# Mutations in an antibody Fv against anaerobic ribonucleoside-triphosphate reductase activating protein

The target is the anaerobic ribonucleoside-triphosphate reductase activating protein of Epilithonimonas vandammei.

Target sequence, possibly a single domain: MLNPETFEKLLLKYSETITCVIFMGGEWSCLELLILINIVKEFSLKVALYTGLNEKQIQRKYPELLNILDFIKTGKWISSLGGLDKLKTNQILKDLRSGEILNKYFLH

Starting Fv, numbered sequentially along each chain: VH: QVQLVQSGAEVKKPGSSVKVSCKASGGSISDYAVSWVRQAPGQGLEWMGGIIPRSDTTNYAQKFQGRVTITADESSAYMELSSLRSEDTAVYYCATTKKDSRDFAMYYWGQGTLVTVSS VL: DIQMTQSPSTLSASVGDRVTITCRASQNIRNWLAWYQQKPGKAPNLLIYKASSLNTGVPSRFSGSGSGTEFTLTISSLQPDDLATYYCQQLIYPFTFGQGTKVEVK

The predicted pose of the binder on its target:
Amino acid sequence: MLNPETFEKLLLKYSETITCVIFMGGEWSCLELLILINIVKEFSLKVALYTGLNEKQIQRKYPELLNILDFIKTGKWISSLGGLDKLKTNQILKDLRSGEILNKYFLH
Amino acid sequence: QVQLVQSGAEVKKPGSSVKVSCKASGGSISDYAVSWVRQAPGQGLEWMGGIIPRSDTTNYAQKFQGRVTITADESSAYMELSSLRSEDTAVYYCATTKKDSRDFAMYYWGQGTLVTVSS
Amino acid sequence: DIQMTQSPSTLSASVGDRVTITCRASQNIRNWLAWYQQKPGKAPNLLIYKASSLNTGVPSRFSGSGSGTEFTLTISSLQPDDLATYYCQQLIYPFTFGQGTKVEVK
């Protein structure tokens, strides 16, 4: 479990060389995730969440995350549908600032 | 040390929009996070939203989502509130973080801009 | 959203009195809390950041304490210059203020 103090120290080390922090899951501990996202924003970095939930589930259960994230990748992994590089995928990567679906940038 | 100077008072009709500016002197606005806070007559402080210019990130309070737009350039931040109603009558403040403080506490405040919405 | 509840809404105190204002958060906000002072007709002024750290230039009679969900602003000996309205603000997005505590002279 990543505590806020350890996370802040990590960001101090890398904040001048990165532009975005990606959280893989964690929405089930929403307040703890919001604290970490707040720290990311204090370093003037962008923030993304990769979740197995779809956007409707996130909107219903964790609407505050849609307001503070810059990007979200939704949809659980289904091997027969593949990832963002497949047209049939159930996964959606979205820029929450513009509303743009970013999947097209992953196609070959 | 940054000083924040806001645009002058405005009188608006219901349904219109207002854009309040907040000019930084003694520093670049992009060195800070900027918040907009309003205060209706006789009421408390209400955070409306803010911008982190360096990462081009805006965040809004749910109450104002869809009606407020916060932007910044090199010297100034701006707050535009649309579809004005009489309950939007308030003093609007801009406020900034302190450079290198690693928190969102509001160290520097503009003088406030009174916006009056009346028919 | 995290709600902040201040108490009392108004208090009357004499110069020299110890004044205590409390602020309760609806969720654990650790130490991510600021206190502001606002005099009539003026913009707010930052007193305390990170729950207990005194801002530069703020008199040492002001102190903050608490963490998690319960926080206290203390004025050890009230001065005439301290007659104002005081606000707490939690700083986990989206930020929210308490409703304020007006300090008046008896």
């Amino acid at each position: 479990m990543l505590n806020p103090e350890t996370f802040e120290k990590l960001l101090l080390k890398y904040s001048e060389t990165i532009t975005c922090v990606i959280f893989m899951g964690g929405e089930w501990s929403c307040l703890e995730l919001l604290i970490l996202i707040n720290i990311v924003k204090e370093f003037s970095l962008k923030v993304a969440l990769y979740t197995g939930l779809n956007e409707k589930q996130i909107q219903r259960k964790y609407p505050e995350l849609l307001n503070i994230l810059d990007f979200i990748k939704t949809g659980k992994w289904i091997s027969s549908l593949g990832g963002l590089d497949k047209l049939k995928t159930n996964q959606i990567l979205k820029d929450l600032r513009s509303g743009e679906i970013l999947n097209k940038y992953f196609l070959h | 040390q940054v000083q924040l100077v806001q645009s002058g008072a405005e009188v608006k009709k219901p349904g219109s929009s207002v854009k309040v500016s907040c000019k930084a002197s003694g520093g670049s606005i992009s060195d800070y996070a900027v918040s907009w806070v309003r205060q209706a007559p006789g009421q408390g402080l209400e955070w409306m939203g803010g911008i982190i210019p360096r990462s081009d990130t805006t965040n809004y309070a749910q109450k104002f989502q869809g009606r407020v737009t916060i932007t910044a350039d090199e010297s100034s931040a701006y707050m535009e509130l649309s579809s004005l109603r009489s309950e939007d009558t308030a003093v609007y403040y801009c406020a900034t973080t302190k450079k290198d403080s690693r928190d969102f506490a509001m160290y520097y405040w503009g003088q406030g801009t009174l916006v009056t919405v009346s028919s | 959203d995290i709600q902040m509840t201040q108490s009392p809404s108004t208090l009357s105190a004499s110069v020299g009195d110890r004044v205590t204002i409390t602020c309760r958060a609806s969720q654990n906000i650790r130490n991510w809390l600021a206190w502001y002072q606002q005099k009539p007709g003026k913009a707010p002024n930052l007193l305390i950041y990170k729950a207990s750290s005194l801002n530069t230039g703020v008199p040492s009679r002001f102190s903050g304490s608490g963490s998690g969900t319960e926080f206290t602003l203390t004025i050890s000996s009230l001065q005439p210059d301290d007659l104002a309205t005081y606000y707490c603000q939690q700083l986990i997005y989206p930020f929210t203020f308490g409703q304020g505590t007006k300090v008046e002279v008896k």

All structures and binding outcomes here are computed predictions, not measurements.

## The light-chain loops

In round 1, putting light p.Arg30Phe into the binder lowers predicted affinity. Light Arg30, in CDR-L1, rests against the target's helical residues Pro4 and Ile35. Phenylalanine could in principle suit these nonpolar neighbors, but the variant cannot be placed reliably on the target, so the loss is unexplained. The starting Fv remains the best design so far.

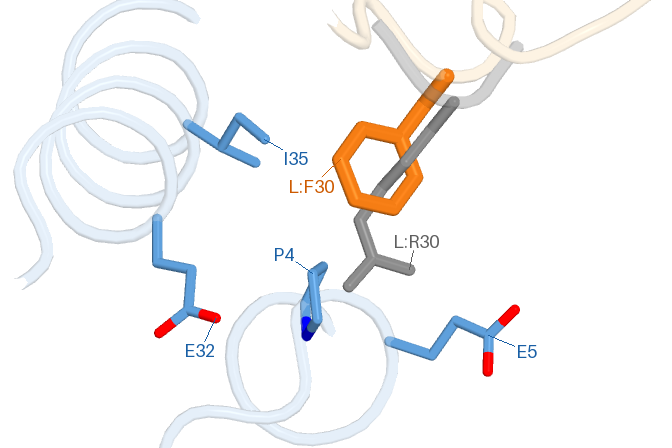
Light p.Arg30Phe, with the old side chain in gray, the new one in orange and target Pro4, Glu5, Glu32 and Ile35 in blue. Here and below, any dashes link polar atoms that lie close in one sampled model; the description keeps to bonds found in a majority of the models.

In round 2, the modeled interaction of the light p.Leu91Asp variant is much weaker than that of the best design so far. Light Leu91, in CDR-L3, hydrogen-bonds through its backbone to target Asn38. Aspartate has the same backbone atoms, so its charge may instead unsettle the loop that presents them, although no dependable structure confirms this.

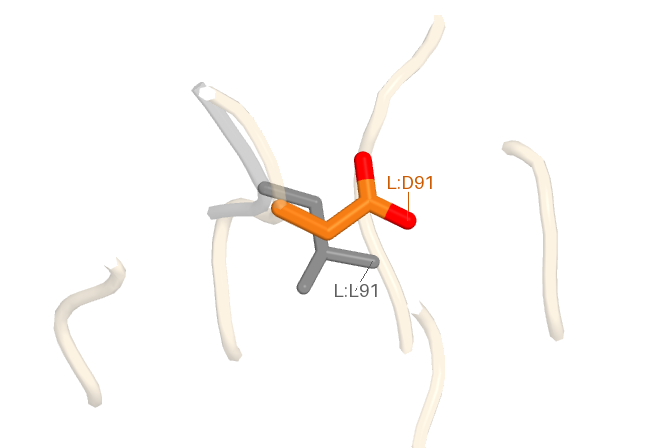
Light p.Leu91Asp, overlaid on the earlier design's pose, with no target residue near enough to draw.

## The CDR-H3 loop

Introducing heavy p.Asp103Tyr in round 3 gives looser predicted binding. Heavy Asp103 only grazes target Glu42. Removing an acid near another acid might seem helpful, and neither this marginal contact nor the variant's uncertain placement accounts for the decline.

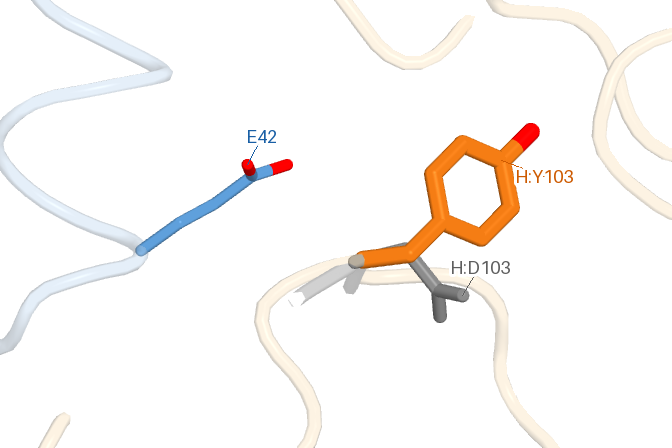
Heavy p.Asp103Tyr beside target Glu42.

When heavy p.Phe104Tyr enters the binder in round 4, predicted affinity falls sharply. Heavy Phe104 lies against target Lys41 and Glu42, on a helix. Tyrosine adds only a hydroxyl, which suggests that the site lacks room or a partner for that group, though the new ring's position is uncertain.

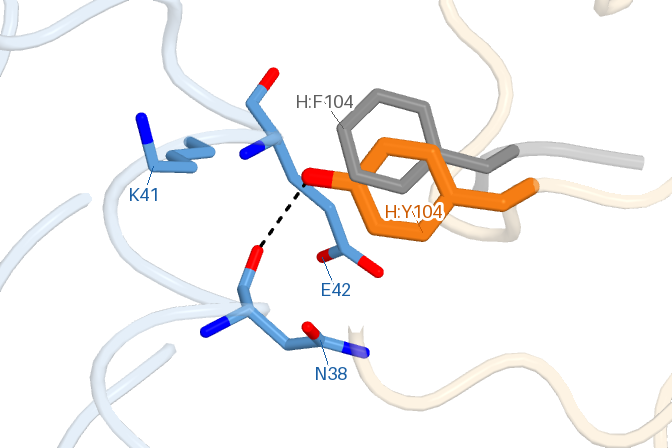
Heavy p.Phe104Tyr with target Asn38, Lys41 and Glu42.

## CDR-H2 and the other contact loops

In round 5, the variant with heavy p.Asn59Trp and heavy p.Arg102Tyr loses much of the predicted strength of the best design so far. Heavy Asn59, in CDR-H2, hydrogen-bonds to target Lys41 and the backbone of target Asn67, while heavy Arg102, in CDR-H3, leans on target Phe43. Tryptophan is unlikely to reproduce the compact amide's bonds, but the new contacts are unresolved and neither mutation can be blamed alone.

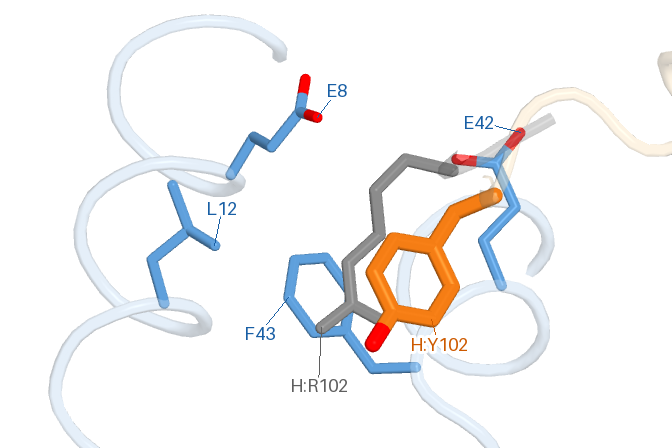
Heavy p.Arg102Tyr, overlaid on the earlier design's pose, with target Glu8, Leu12, Glu42 and Phe43.

With heavy p.Arg54Ser in round 6, we see much looser computed binding. Heavy Arg54, in CDR-H2, sits against Ser44 in a target loop. The variant yields no trustworthy complex, but serine is plausibly too short to preserve that contact.

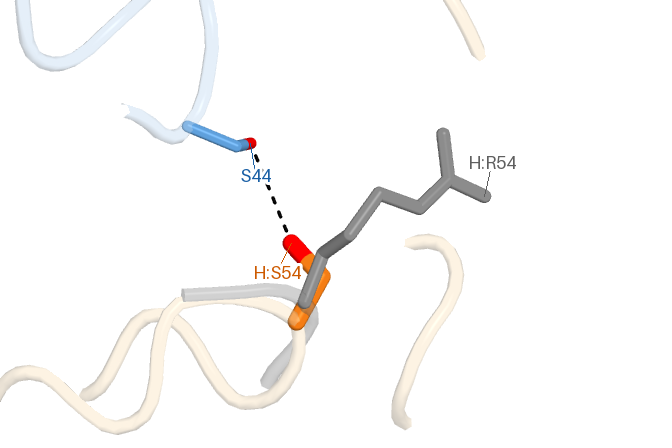
Heavy p.Arg54Ser beside target Ser44.

Putting heavy p.Asn59Trp and light p.Ile92His into the binder in round 7 greatly lowers predicted affinity. The hydrogen-bonding amide of heavy Asn59 is again removed, now along with light Ile92, a CDR-L3 residue that brushes target Leu31, Leu34, Ile35 and Asn38. Both variants carrying this tryptophan fare badly, which casts suspicion on it, but neither isolates it or has a well-defined binding geometry.

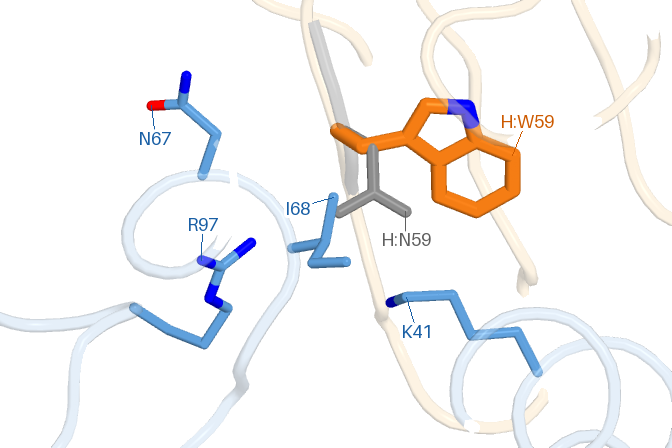
Heavy p.Asn59Trp, overlaid on the earlier design's pose, with target Lys41, Asn67, Ile68 and Arg97.

In round 8, the variant combining heavy p.Phe104Tyr and light p.Arg30Asn loses predicted strength against the best design so far. The original heavy residue meets target Lys41 and Glu42, and the light one meets target Pro4 and Ile35. The loss is smaller than with heavy p.Phe104Tyr alone, so the asparagine may compensate in part, although no reliable model shows how.

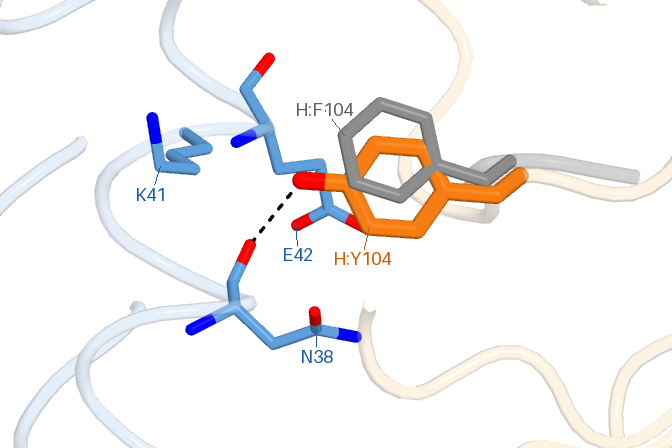
Heavy p.Phe104Tyr near target Asn38, Lys41 and Glu42.

If we introduce light p.Ile92Gln, in round 9, modeled binding becomes far looser. Light Ile92 makes only glancing contact, but its target neighbors Leu31, Leu34 and Ile35 form a nonpolar patch. A polar amide probably suits that patch poorly, though where the glutamine settles is unclear.

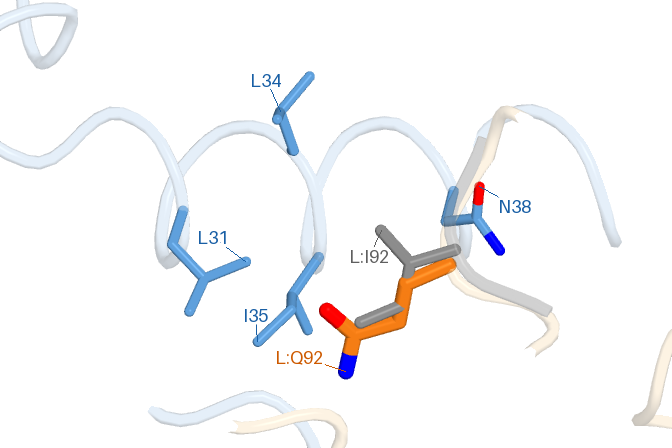
Light p.Ile92Gln, overlaid on the earlier design's pose, with target Leu31, Leu34, Ile35 and Asn38.

When heavy p.Ile52Thr and heavy p.Arg102Lys go into the binder in round 10, expected affinity drops steeply. Heavy Ile52, in CDR-H2, presses against target Lys41 and Ser44, and heavy Arg102 against target Phe43. Threonine offers less nonpolar surface, while lysine keeps the charge but lacks arginine's flat guanidinium group. Either change could matter, and the uncertain complex does not separate them.

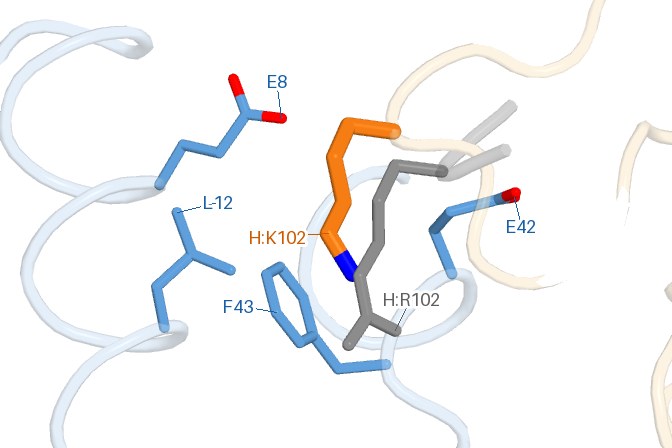
Heavy p.Arg102Lys with target Glu8, Leu12, Glu42 and Phe43.

In round 11, the predicted interaction of the heavy p.Ser55Tyr variant is far weaker than that of the best design so far. Heavy Ser55, in CDR-H2, nestles against target Ser44 and Leu45 and forms a backbone hydrogen bond to target Lys46. The new contacts are unknown, but a bulky ring may prevent such a close approach.

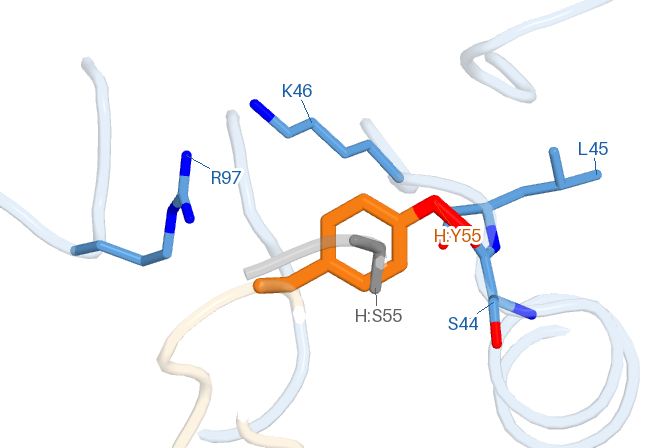
Heavy p.Ser55Tyr with target Ser44, Leu45, Lys46 and Arg97.

Introducing heavy p.Thr58Ile and heavy p.Arg102Gly in round 12 gives much looser predicted binding. Heavy Thr58, in CDR-H2, only skims target Arg97. Glycine removes the side chain with which heavy Arg102 meets target Phe43 and may make CDR-H3 more flexible. That is a plausible cause, but the mutations come together and the variant has no convincing placement. The starting Fv is still the best design so far.

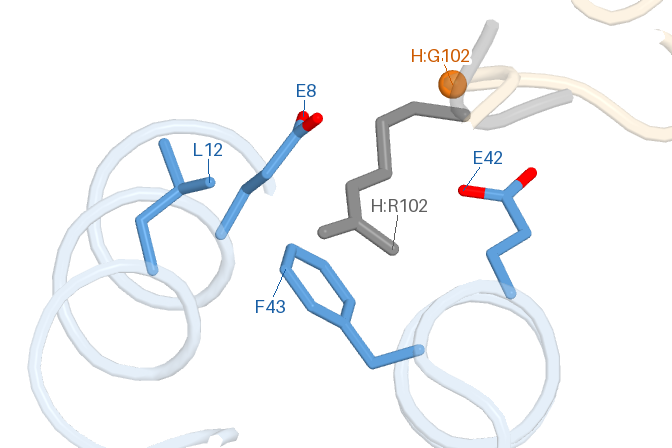
Heavy p.Arg102Gly, overlaid on the earlier design's pose, with target Glu8, Leu12, Glu42 and Phe43.

## The target's helices and adjoining loops

With light p.Ile92Asp in the binder in round 13, computed affinity falls sharply. The mutation replaces the isoleucine bordering target Leu31, Leu34 and Ile35 with a charged group. Its contacts cannot be assigned, but stripping water from a carboxylate beside nonpolar residues is likely to be costly, consistent with the glutamine result.

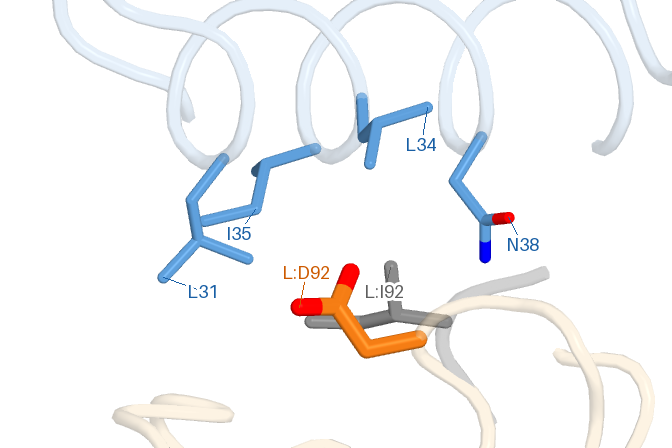
Light p.Ile92Asp, overlaid on the earlier design's pose, with target Leu31, Leu34, Ile35 and Asn38.

In round 14, the variant with heavy p.Thr57Ser and light p.Trp32Arg gains greatly in predicted strength over the best design so far. Heavy Thr57, in CDR-H2, scarcely reaches target Lys41, Lys46 and Asp70, whereas the serine hydrogen-bonds to target Lys41 and Asp70. Losing the methyl group may free the hydroxyl to orient toward them.

In CDR-L1, light Trp32 covers target Ile35, Asn38 and Ile39, whereas the arginine forms salt bridges with target Glu8 and Glu42. The new polar bonds appear to outweigh the loss of both the tryptophan's packing and the contact between heavy Ser55 and target Ser44. Each mutation's share of the gain is unknown, and both are carried forward.

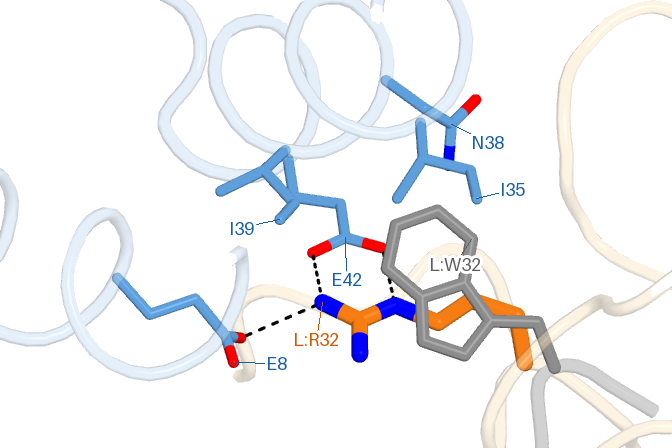
Light p.Trp32Arg with target Glu8, Ile35, Asn38, Ile39 and Glu42.

If we add light p.Arg30Tyr, in round 15, we see tighter predicted binding. In the best design so far, light Arg30 touches target Pro4 and forms a salt bridge with target Glu5. Tyrosine gives up that bridge and lies against target Pro4 and Ile35, suggesting that covering this nonpolar surface is worth more. The contrast with phenylalanine in round 1 could reflect the hydroxyl or the changed background, which now has arginine at light position 32. The mutation is carried forward.

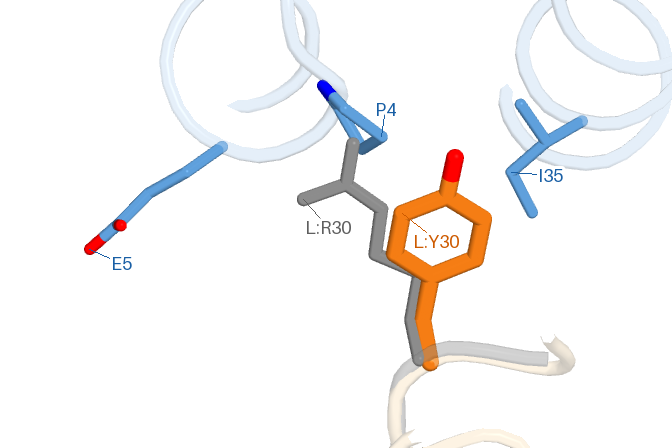
Light p.Arg30Tyr with target Pro4, Glu5 and Ile35.

When light p.Gln27Tyr is put into the binder in round 16, predicted affinity roughly holds. Light Gln27, in CDR-L1, just grazes target Leu31, while the tyrosine rests on target Leu31 and Ile35 and hydrogen-bonds to target Glu32. Why these added contacts bring no clear benefit is not evident, and the mutation is not kept.

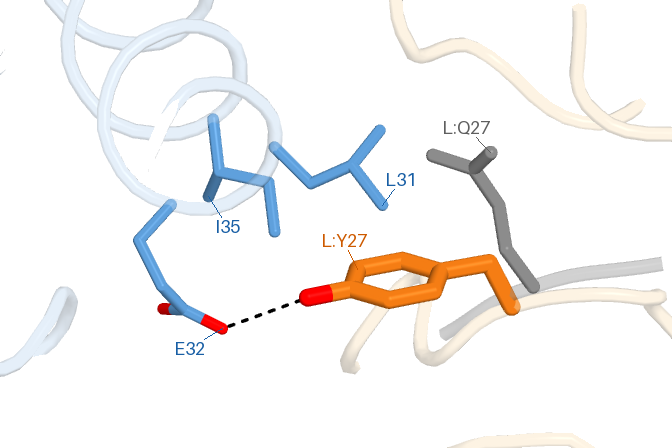
Light p.Gln27Tyr with target Leu31, Glu32 and Ile35.

In round 17, the heavy p.Thr58Ala variant keeps about the same modeled strength as the best design so far. Heavy Thr58 now lies at the edge of contact with target Asn67, and alanine makes no persistent contact with the target. The threonine side chain therefore seems to contribute little, though it stays in the design.

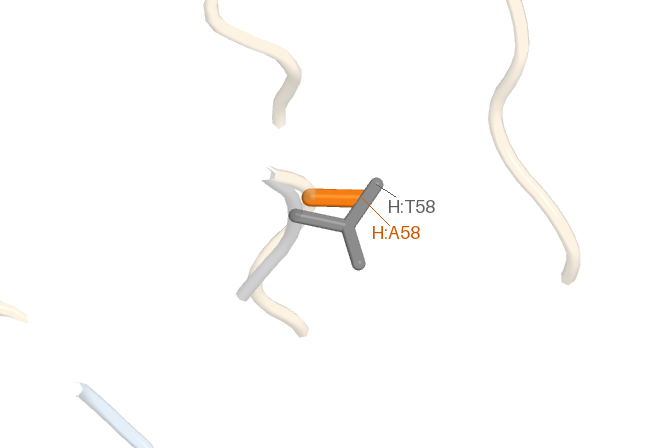
Heavy p.Thr58Ala, with no target residue near enough to draw.

Introducing light p.Ile92Glu in round 18 gives far looser predicted binding. Light Ile92 now sits against target Ile35 and Asn38, whereas the glutamate variant cannot be positioned with confidence. As with glutamine and aspartate, the likely problem is a polar group replacing hydrocarbon beside a largely nonpolar surface. Isoleucine is retained.

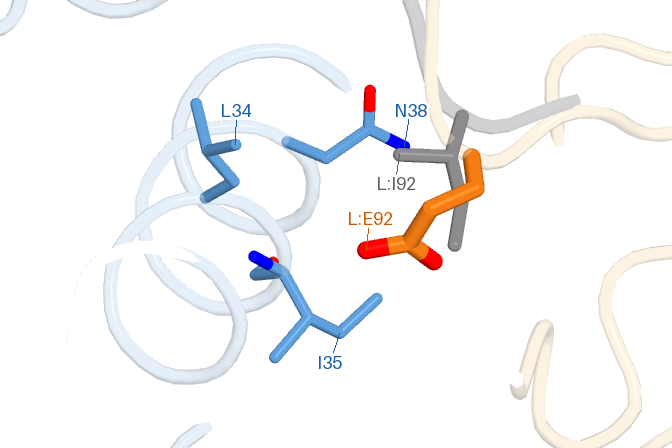
Light p.Ile92Glu, overlaid on the earlier design's pose, with target Leu34, Ile35 and Asn38.

## The whole interface

The best design overall comes from round 15 and carries heavy p.Thr57Ser, light p.Arg30Tyr and light p.Trp32Arg. It is predicted to bind far better than the starting Fv, and its interface is modeled with moderate confidence.

Final Fv: VH: QVQLVQSGAEVKKPGSSVKVSCKASGGSISDYAVSWVRQAPGQGLEWMGGIIPRSDSTNYAQKFQGRVTITADESSAYMELSSLRSEDTAVYYCATTKKDSRDFAMYYWGQGTLVTVSS VL: DIQMTQSPSTLSASVGDRVTITCRASQNIYNRLAWYQQKPGKAPNLLIYKASSLNTGVPSRFSGSGSGTEFTLTISSLQPDDLATYYCQQLIYPFTFGQGTKVEVK

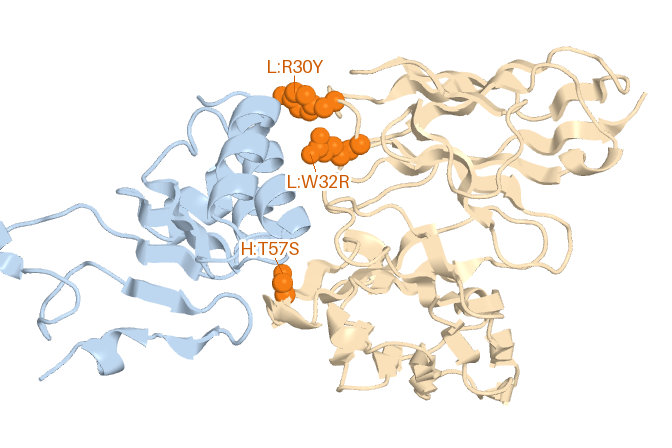
The whole final complex, with the target in pale blue, the binder in pale orange and the side chains that differ from the start as orange spheres.

On the light chain, the predictions favor matching both the acidic and the nonpolar parts of the target's helices. Light Arg32 supplies a long, positive side chain for target Glu8 and Glu42, and in its presence light Tyr30 covers target Pro4 and Ile35. Light Ile92 provides a hydrophobic side chain against target Ile35 and Asn38. The backbones of light Leu91 and Tyr93 hydrogen-bond to target Asn38, and light Tyr93 also contacts target Lys41 and Ile68.

On the heavy chain, the predictions favor small polar residues along part of CDR-H2. Heavy Ser57 bonds to target Lys41 and Asp70, and heavy Asn59 to the backbone of target Asn67, while heavy Ser55 meets target Lys46 and makes a backbone hydrogen bond to target Arg97. Larger side chains supply the packing: nonpolar heavy Ile52 and long heavy Arg54 around target Ser44, and the plain aromatic ring of heavy Phe104 on target Lys41 and Glu42. Heavy Arg102 lies against target Phe43 and pairs its charge with target Glu16.

The predictions argue against polar or acidic replacements for light Ile92, aspartate at light 91, serine at heavy 54, and tyrosine at heavy 55, 103 or 104. Phenylalanine at light 30 is disfavored in the starting background. Changes at heavy 52, 59 and 102 also look risky, although that evidence comes only from paired mutations. Light 27 and heavy 58 tolerate tyrosine and alanine, respectively, with no clear predicted gain.